The target is a nucleotidyltransferase family protein from an uncultured Shewanella species; enzymes of this family transfer nucleotide groups onto their substrates.

Target sequence: MSLFNAAQLGLKENELNMLLHEIERFPVFTQVVLFGSRAKGTYKPGSDIDLAVMGDKVSSRDVSAFNYALNEETCLPYYFDIVHITQVSPAPLCRHIKEHGIVLASRFQN

The binder is a small helical protein of 69 residues.

Starting design: SSLSAAEIGDILRRLIVAGAEGDPEEARRLLEMFKRSSNEYARGLYFVLKDIPDDKAPAAYQEAWDDFQ

The two are predicted to dock like this:
């Protein structure tokens, strides 16, 4: 059961499904959280899709590969902004994600 | 190359001035420096500040500065 839907995020159903499918290719991300205007419901046509990725084993290569997959390899008509959340991330960003973020994927690391 | 803590602080102080002067072009230019940095903290500041409405920008920049130090 999903806690969100495509219309809420300003996406078509197939576009959300494609995004979720791409996320499945990156099991190193123990969480992927949508934040920003689409999470707050204040987006406009053309608004970026802001994604936070987390995980103890996430490398800069993983983030770059995910960014490339979403922005260059898919036919999704959006620009994706990817941020890696770590222990040194700014407190205001972490609060925004905690308070407004929409968890798209969550899994345990072995 | 990564922005240092001193450089991040300098950019934040400049953002506060840009917000107080109502200069959104300068604010966007300064935020691009955070966006382009390999420093993850600076990139995080970009994400929290990039969509703040102009009339709320001075308070948001001040809050980011207060949290930074």
């Amino acid at each position: 059961m999903s806690l969100f839907n495509a219309a809420q995020l300003g996406l078509k159903e197939n576009e959300l499904n494609m995004l979720l499918h791409e996320i499945e290719r990156f099991p190193v991300f123990t969480q992927v959280v949508l934040f920003g205007s689409r999470a707050k419901g204040t987006y406009k046509p053309g608004s970026d899709i802001d994604l936070a990725v987390m995980g103890d084993k996430v490398s800069s290569r993983d983030v770059s590969a995910f960014n490339y997959a979403l922005n260059e390899e898919t036919c999704l008509p959006y620009y994706f902004d990817i941020v890696h959340i770590t222990q040194v991330s700014p407190a205001p960003l972490c609060r925004h994600i905690k308070e407004h973020g929409i968890v798209l994927a969550s899994r345990f690391q072995n | 190359s990564s922005l240092s803590a001193a450089e991040i602080g300098d950019i934040l102080r400049r953002l506060i001035v840009a917000g107080a002067e109502g200069d959104p072009e300068e604010a966007r230019r300064l935020l691009e420096m955070f966006k382009r940095s390999s420093n993850e903290y600076a990139r995080g500041l970009y994400f929290v500040l990039k969509d703040i409405p102009d009339d709320k920008a001075p308070a948001a920049y001040q809050e980011a500065w207060d949290d930074f130090q």

Its third and fourth helices hold nearly all the positions discussed here. How it sits on the target is unsettled: the model gives no confident placement, so its contacts can't be read at the outset. Everything said here about structure or binding is computed, and nothing has been measured in a laboratory.

Each variant below is built on the running best, the best design found up to that point.

## Leu45Lys

Q: Leu45 lies in the binder's third helix, and its contacts are unknown because the starting pose is uncertain. What happens when this nonpolar side chain becomes a positively charged one in Leu45Lys?

A: The variant is inferior by the score, and the starting design remains the running best. Lys45 has no reliable pose either, so no contact explains the drop. A plausible inference is that this spot prefers a nonpolar side chain.

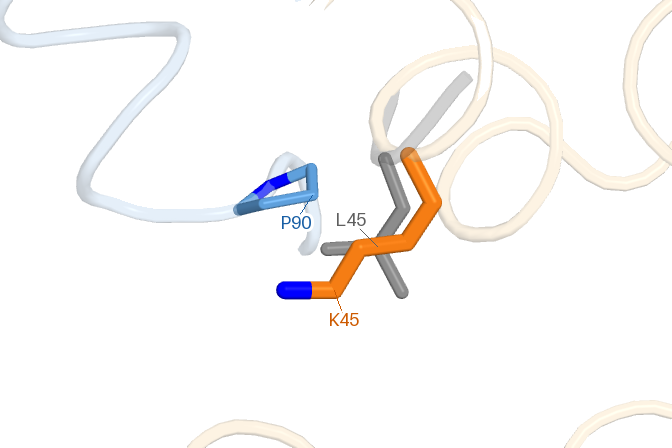
Close-up of Leu45Lys near the target's Pro90, with the old side chain in gray, the new one in orange and the target's residues in blue. The close-ups each come from a single predicted structure, whose polar contacts are dashed; the text goes by what most predictions agree on, which may be fewer bonds.

## Glu40Asp

Q: Glu40 sits near the start of the same helix, again without readable contacts. Glu40Asp keeps the negative charge but shortens the side chain. Does the length matter?

A: Hardly, as far as the score can tell: the two designs come out level, and the running best is unchanged. The new pose is also uncertain. Since the charge is kept, the substitution may simply be too mild to register.

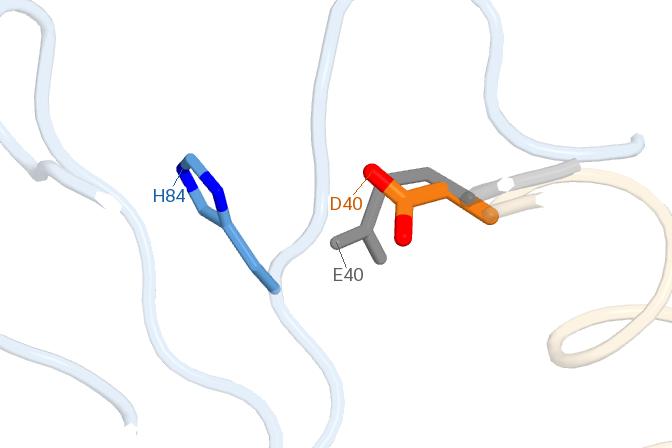
Close-up of Glu40Asp beside the target's His84.

## Glu63Gln

Q: Glu63 is in the binder's fourth helix, with its contacts still unresolved. Glu63Gln keeps much the same size and shape but removes the charge. Is the charge needed?

A: There is no real difference by the score, and the starting design stays in place. Without a dependable pose for either version, the contacts can't say why. The similar size of the two side chains may be part of it.

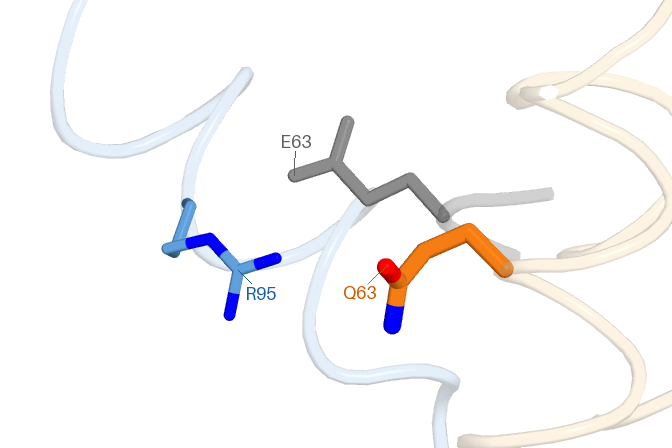
Close-up of Glu63Gln beside the target's Arg95.

## Lys50Arg

Q: Lys50 is at the end of the third helix, and its partners can't yet be read. Lys50Arg exchanges one positively charged side chain for another, larger one. Does the choice matter?

A: It does: the variant is superior by the score and becomes the running best. The pose is now confident, with Arg50 forming salt bridges to the target's Asp50 and Asp81. Opposite charges suit each other here, but lysine is positive too, so the contacts don't show why arginine does better.

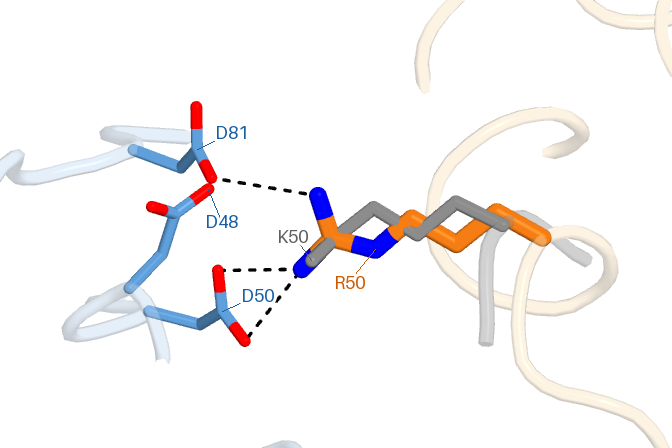
Close-up of Lys50Arg facing the target's Asp48, Asp50 and Asp81.

## Gly44His

Q: With a readable pose, Gly44 in the third helix is seen making only slight contact with the target's Pro90 and Leu93. What does Gly44His do with a ring in that place?

A: The variant is much inferior by the score, so Gly44 stays. The confident pose is gone, and no new contacts can be described. The likely reason is size: glycine has no side chain beyond a hydrogen, and there may be no room for more.

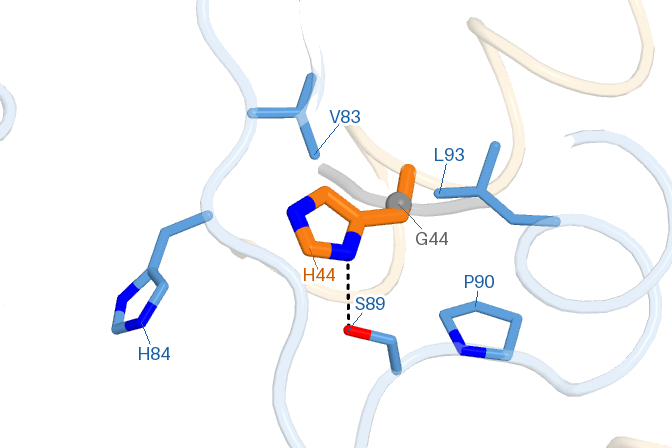
Close-up of Gly44His near the target's Val83, His84, Ser89, Pro90 and Leu93.

## Gly44Trp

Q: The same glycine, lightly touching the target's Pro90 and Leu93, is now replaced by the largest side chain in Gly44Trp. Can a big nonpolar surface find a place against these two nonpolar residues?

A: This variant is expected to be a much weaker binder, and the running best holds. Again the pose is lost. Tryptophan suits nonpolar neighbors in principle, so bulk looks like the more probable problem.

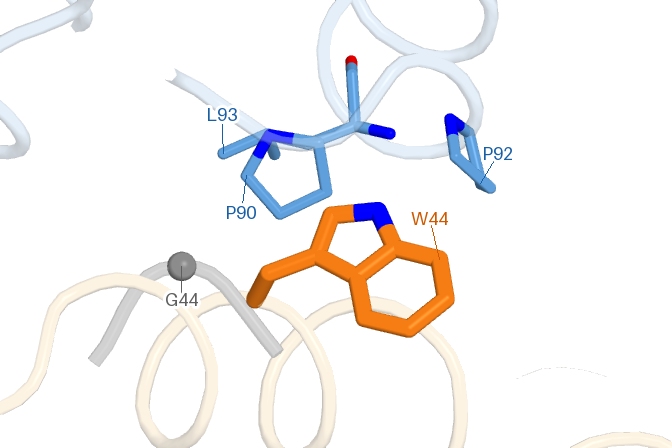
Close-up of Gly44Trp near the target's Pro90, Pro92 and Leu93.

## Gly44Tyr

Q: Gly44Tyr places a third kind of ring at the position, where glycine only grazes the target's Pro90 and Leu93. Does tyrosine, with its polar hydroxyl, fare differently?

A: By the score it is far inferior to the running best, which keeps its glycine. No trustworthy pose remains. Three rings of differing polarity have now been tried here with the same result, which fits a simple shortage of space.

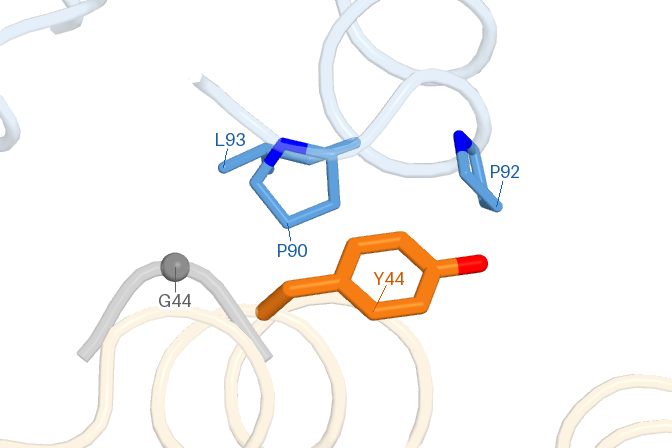
Close-up of Gly44Tyr near the target's Pro90, Pro92 and Leu93.

## Tyr41Arg

Q: Tyr41, in the third helix, rests against the target's Ser89 and Pro90. Tyr41Arg trades its aromatic ring for a long, charged side chain. How does that suit this loop?

A: Poorly: the variant is inferior by the score, and Tyr41 is retained. Arg41 has no confident pose. Losing the ring's contact with proline is a likely cause, since a charged group is a poorer partner for that nonpolar residue.

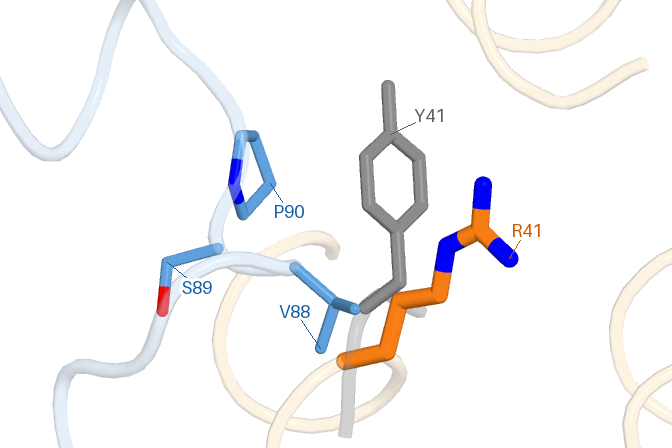
Close-up of Tyr41Arg near the target's Val88, Ser89 and Pro90.

## Asp67Tyr

Q: Asp67 is in the fourth helix. Its side chain hydrogen-bonds to the backbone of the target's Ala91, and it also lies against Ala91 and Pro92. What if Asp67Tyr puts a large ring there?

A: The variant is expected to be a weaker binder, and the running best does not change. The new side chain can't be placed with confidence. Tyrosine is much bulkier and lacks the carboxylate, so the hydrogen bond may well be lost.

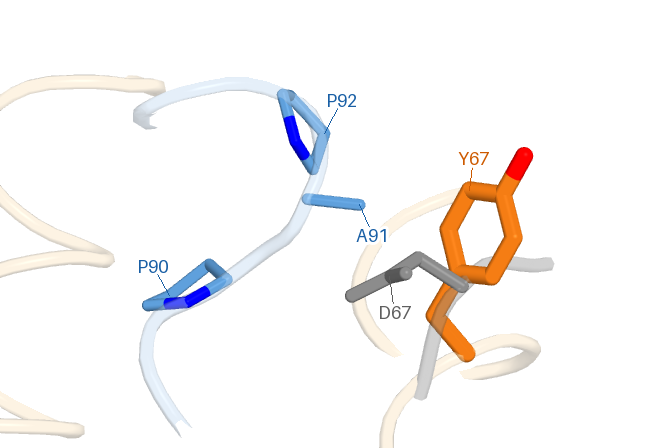
Close-up of Asp67Tyr near the target's Pro90, Ala91 and Pro92.

## Phe47Glu

Q: Phe47, in the third helix, packs against the target's Phe35, Asp81 and Val83. Phe47Glu swaps this nonpolar ring for a negative charge. Can the site accept it?

A: Not well, it seems: the variant is inferior by the score, and Phe47 stays. No confident contacts replace the old ones. The probable reason is that glutamate gives up nonpolar packing and brings a negative charge close to the target's Asp81.

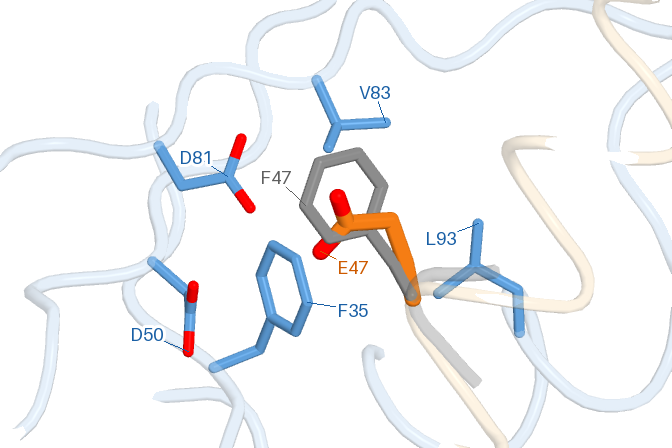
Close-up of Phe47Glu near the target's Phe35, Asp50, Asp81, Val83 and Leu93.

## Arg50Trp

Q: Arg50, carried forward from an earlier variant, holds salt bridges to the target's Asp50 and Asp81. Arg50Trp offers a large aromatic ring with no charge. Can size stand in for charge?

A: The score says no; the variant is inferior, and Arg50 is kept. The pose becomes uncertain. Tryptophan can't form a salt bridge, which probably leaves the target's acidic residues without a partner.

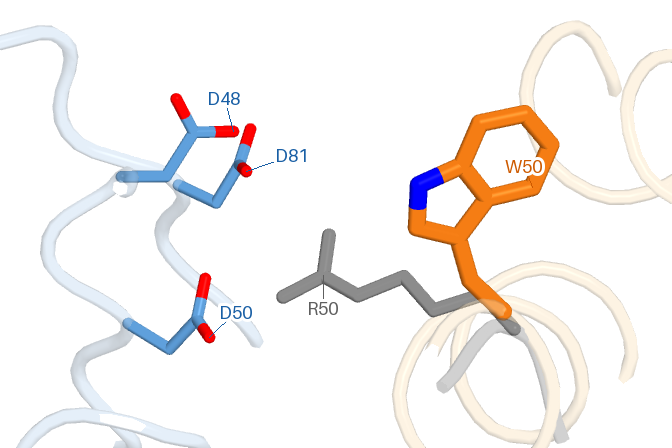
Close-up of Arg50Trp facing the target's Asp48, Asp50 and Asp81.

## Tyr41Trp

Q: Back at Tyr41, which packs against the target's Ser89 and Pro90, Tyr41Trp keeps an aromatic side chain but makes it larger. Is any aromatic residue good enough?

A: This one is not: it is expected to be a weaker binder than the running best, which stays as it was. Trp41 has no confident pose. With an aromatic ring still present, the extra size is the likelier difficulty.

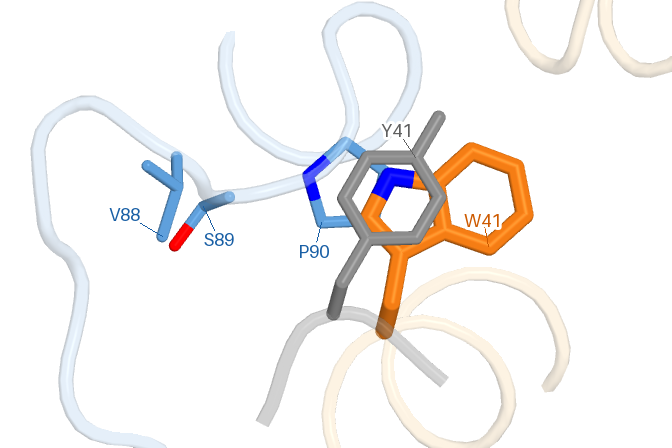
Close-up of Tyr41Trp near the target's Val88, Ser89 and Pro90.

## Val48Tyr

Q: Val48, in the third helix, packs against the target's Pro92 and Leu93. Val48Tyr replaces this small side chain with a larger aromatic one. Does the interface have room?

A: It appears to. The variant is far superior by the score and becomes the running best. Tyr48 keeps the contacts with Pro92 and Leu93 and adds the target's His96, while the binder's Asp67 now also touches Pro90. The larger ring probably covers more of the target's surface.

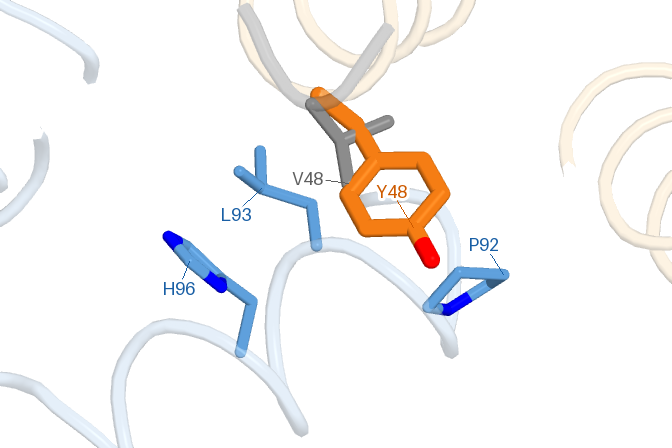
Close-up of Val48Tyr near the target's Pro92, Leu93 and His96.

## Arg50Lys

Q: Arg50 still forms salt bridges to the target's Asp50 and Asp81. Arg50Lys restores the starting residue, now with Tyr48 nearby in the sequence. Which positive side chain is preferred in this setting?

A: Lysine: the variant is superior by the score and is the new running best. Lys50 bridges to the target's Asp48 as well as Asp50 and Asp81. Elsewhere, the binder's Glu40 gains a hydrogen bond to Thr86 and Phe47 adds packing on Ile82 and Leu93, while Asp67 no longer packs on Ala91. The extra acidic partner may help, though why the preference has reversed is unclear.

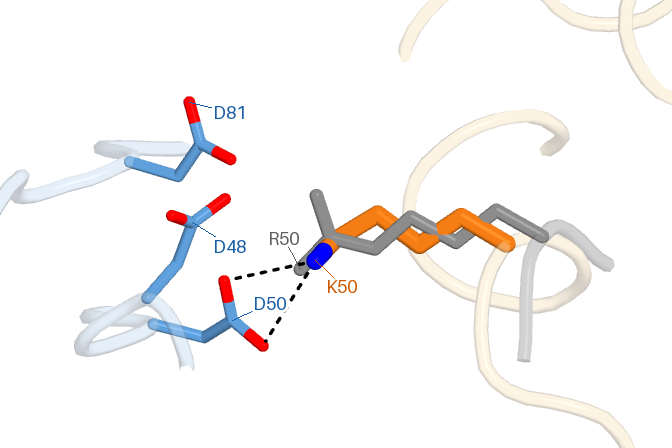
Close-up of Arg50Lys facing the target's Asp48, Asp50 and Asp81.

## Lys50Pro

Q: Lys50 now has salt bridges to the target's Asp48, Asp50 and Asp81. Lys50Pro brings in a rigid, uncharged residue. What becomes of the site?

A: The variant is much inferior by the score, and Lys50 remains. No confident pose survives. Proline can't provide the positive charge that this acidic patch appears to favor, which is probably a large part of the loss.

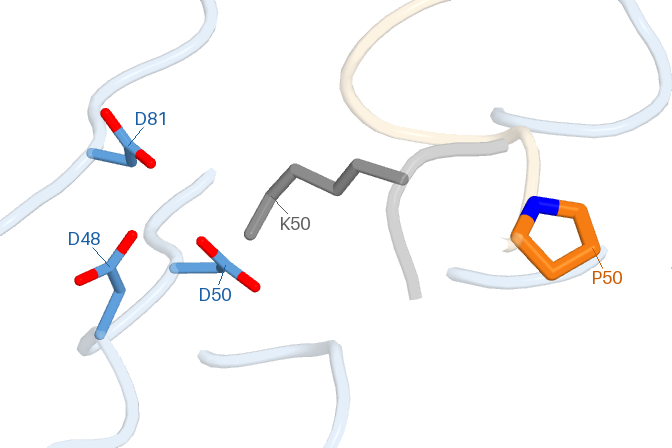
Close-up of Lys50Pro, laid onto the earlier design's pose, facing the target's Asp48, Asp50 and Asp81.

## Phe47Met

Q: Phe47 packs against the target's Phe35, Asp81, Ile82, Val83 and Leu93. Phe47Met keeps a sizable nonpolar side chain but drops the ring. Is the ring essential?

A: Apparently not, as the two designs are on a par by the score; the running best keeps Phe47. Met47 retains most of the packing, exchanging Ile82 for Asp50, while the binder's Glu40 loses its hydrogen bond to Thr86. Both side chains are large and nonpolar, which may be what counts.

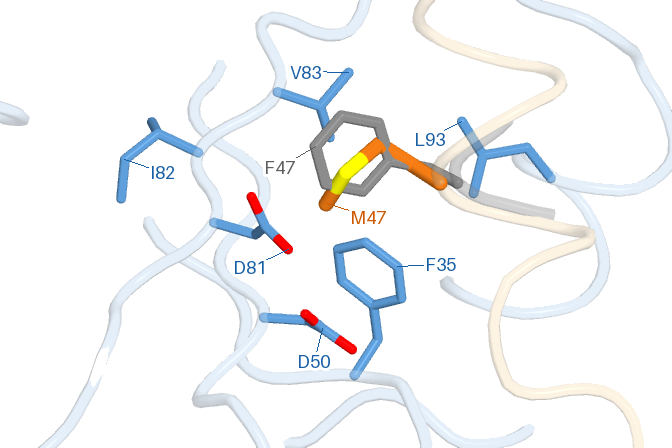
Close-up of Phe47Met near the target's Phe35, Asp50, Asp81, Ile82, Val83 and Leu93.

## The final design

The overall best is the design reached with Arg50Lys.

Final design: SSLSAAEIGDILRRLIVAGAEGDPEEARRLLEMFKRSSNEYARGLYFYLKDIPDDKAPAAYQEAWDDFQ

Position 50 is back to its original lysine, so the final design differs from the start only by Val48Tyr. It is far superior by the score, and its modelled pose is confident.

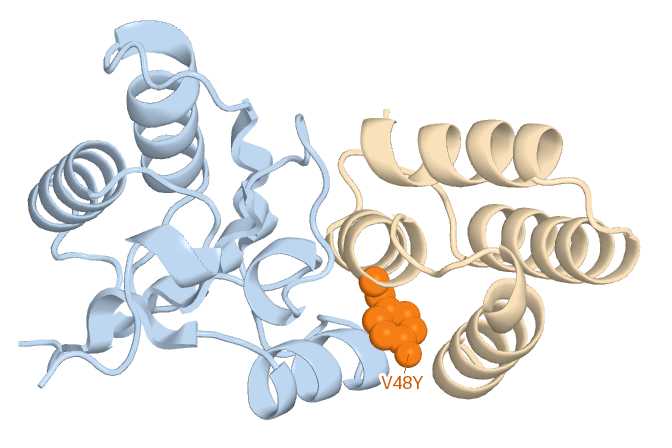
The whole final complex, with the target in pale blue, the binder in pale orange and the side chain that differs from the start, Tyr48, as orange spheres.

## What this target wants from a binder

The predictions favor a third helix that carries most of the interface. Position 50 needs a positive charge to meet the target's Asp48, Asp50 and Asp81. Lysine or arginine can serve, with the preference apparently depending on the rest of the design; tryptophan and proline are best avoided. Position 47 wants a large nonpolar side chain, phenylalanine or methionine, and not glutamate.

Around the target's Pro90, the predictions favor tyrosine at position 41 over both arginine and tryptophan, and leucine over lysine at position 45. Position 44 should stay glycine, since every larger residue tried there scores much worse. Position 48 rewards a tyrosine that reaches Pro92, Leu93 and His96. This is the clearest lesson, because that substitution alone separates the final design from the start.

In the fourth helix, aspartate at position 67 is worth keeping for its hydrogen bond to the backbone of Ala91; only tyrosine has been tried in its place. Glu63 forms a salt bridge with the target's Arg95 in the final model, yet glutamine scored about the same in the starting design, so its value is uncertain. The same caution applies to Glu40, where aspartate made no real difference. Finally, the binder's Asp51 sits close to the target's Asp50, two like charges that could work against each other, though no variant tests this.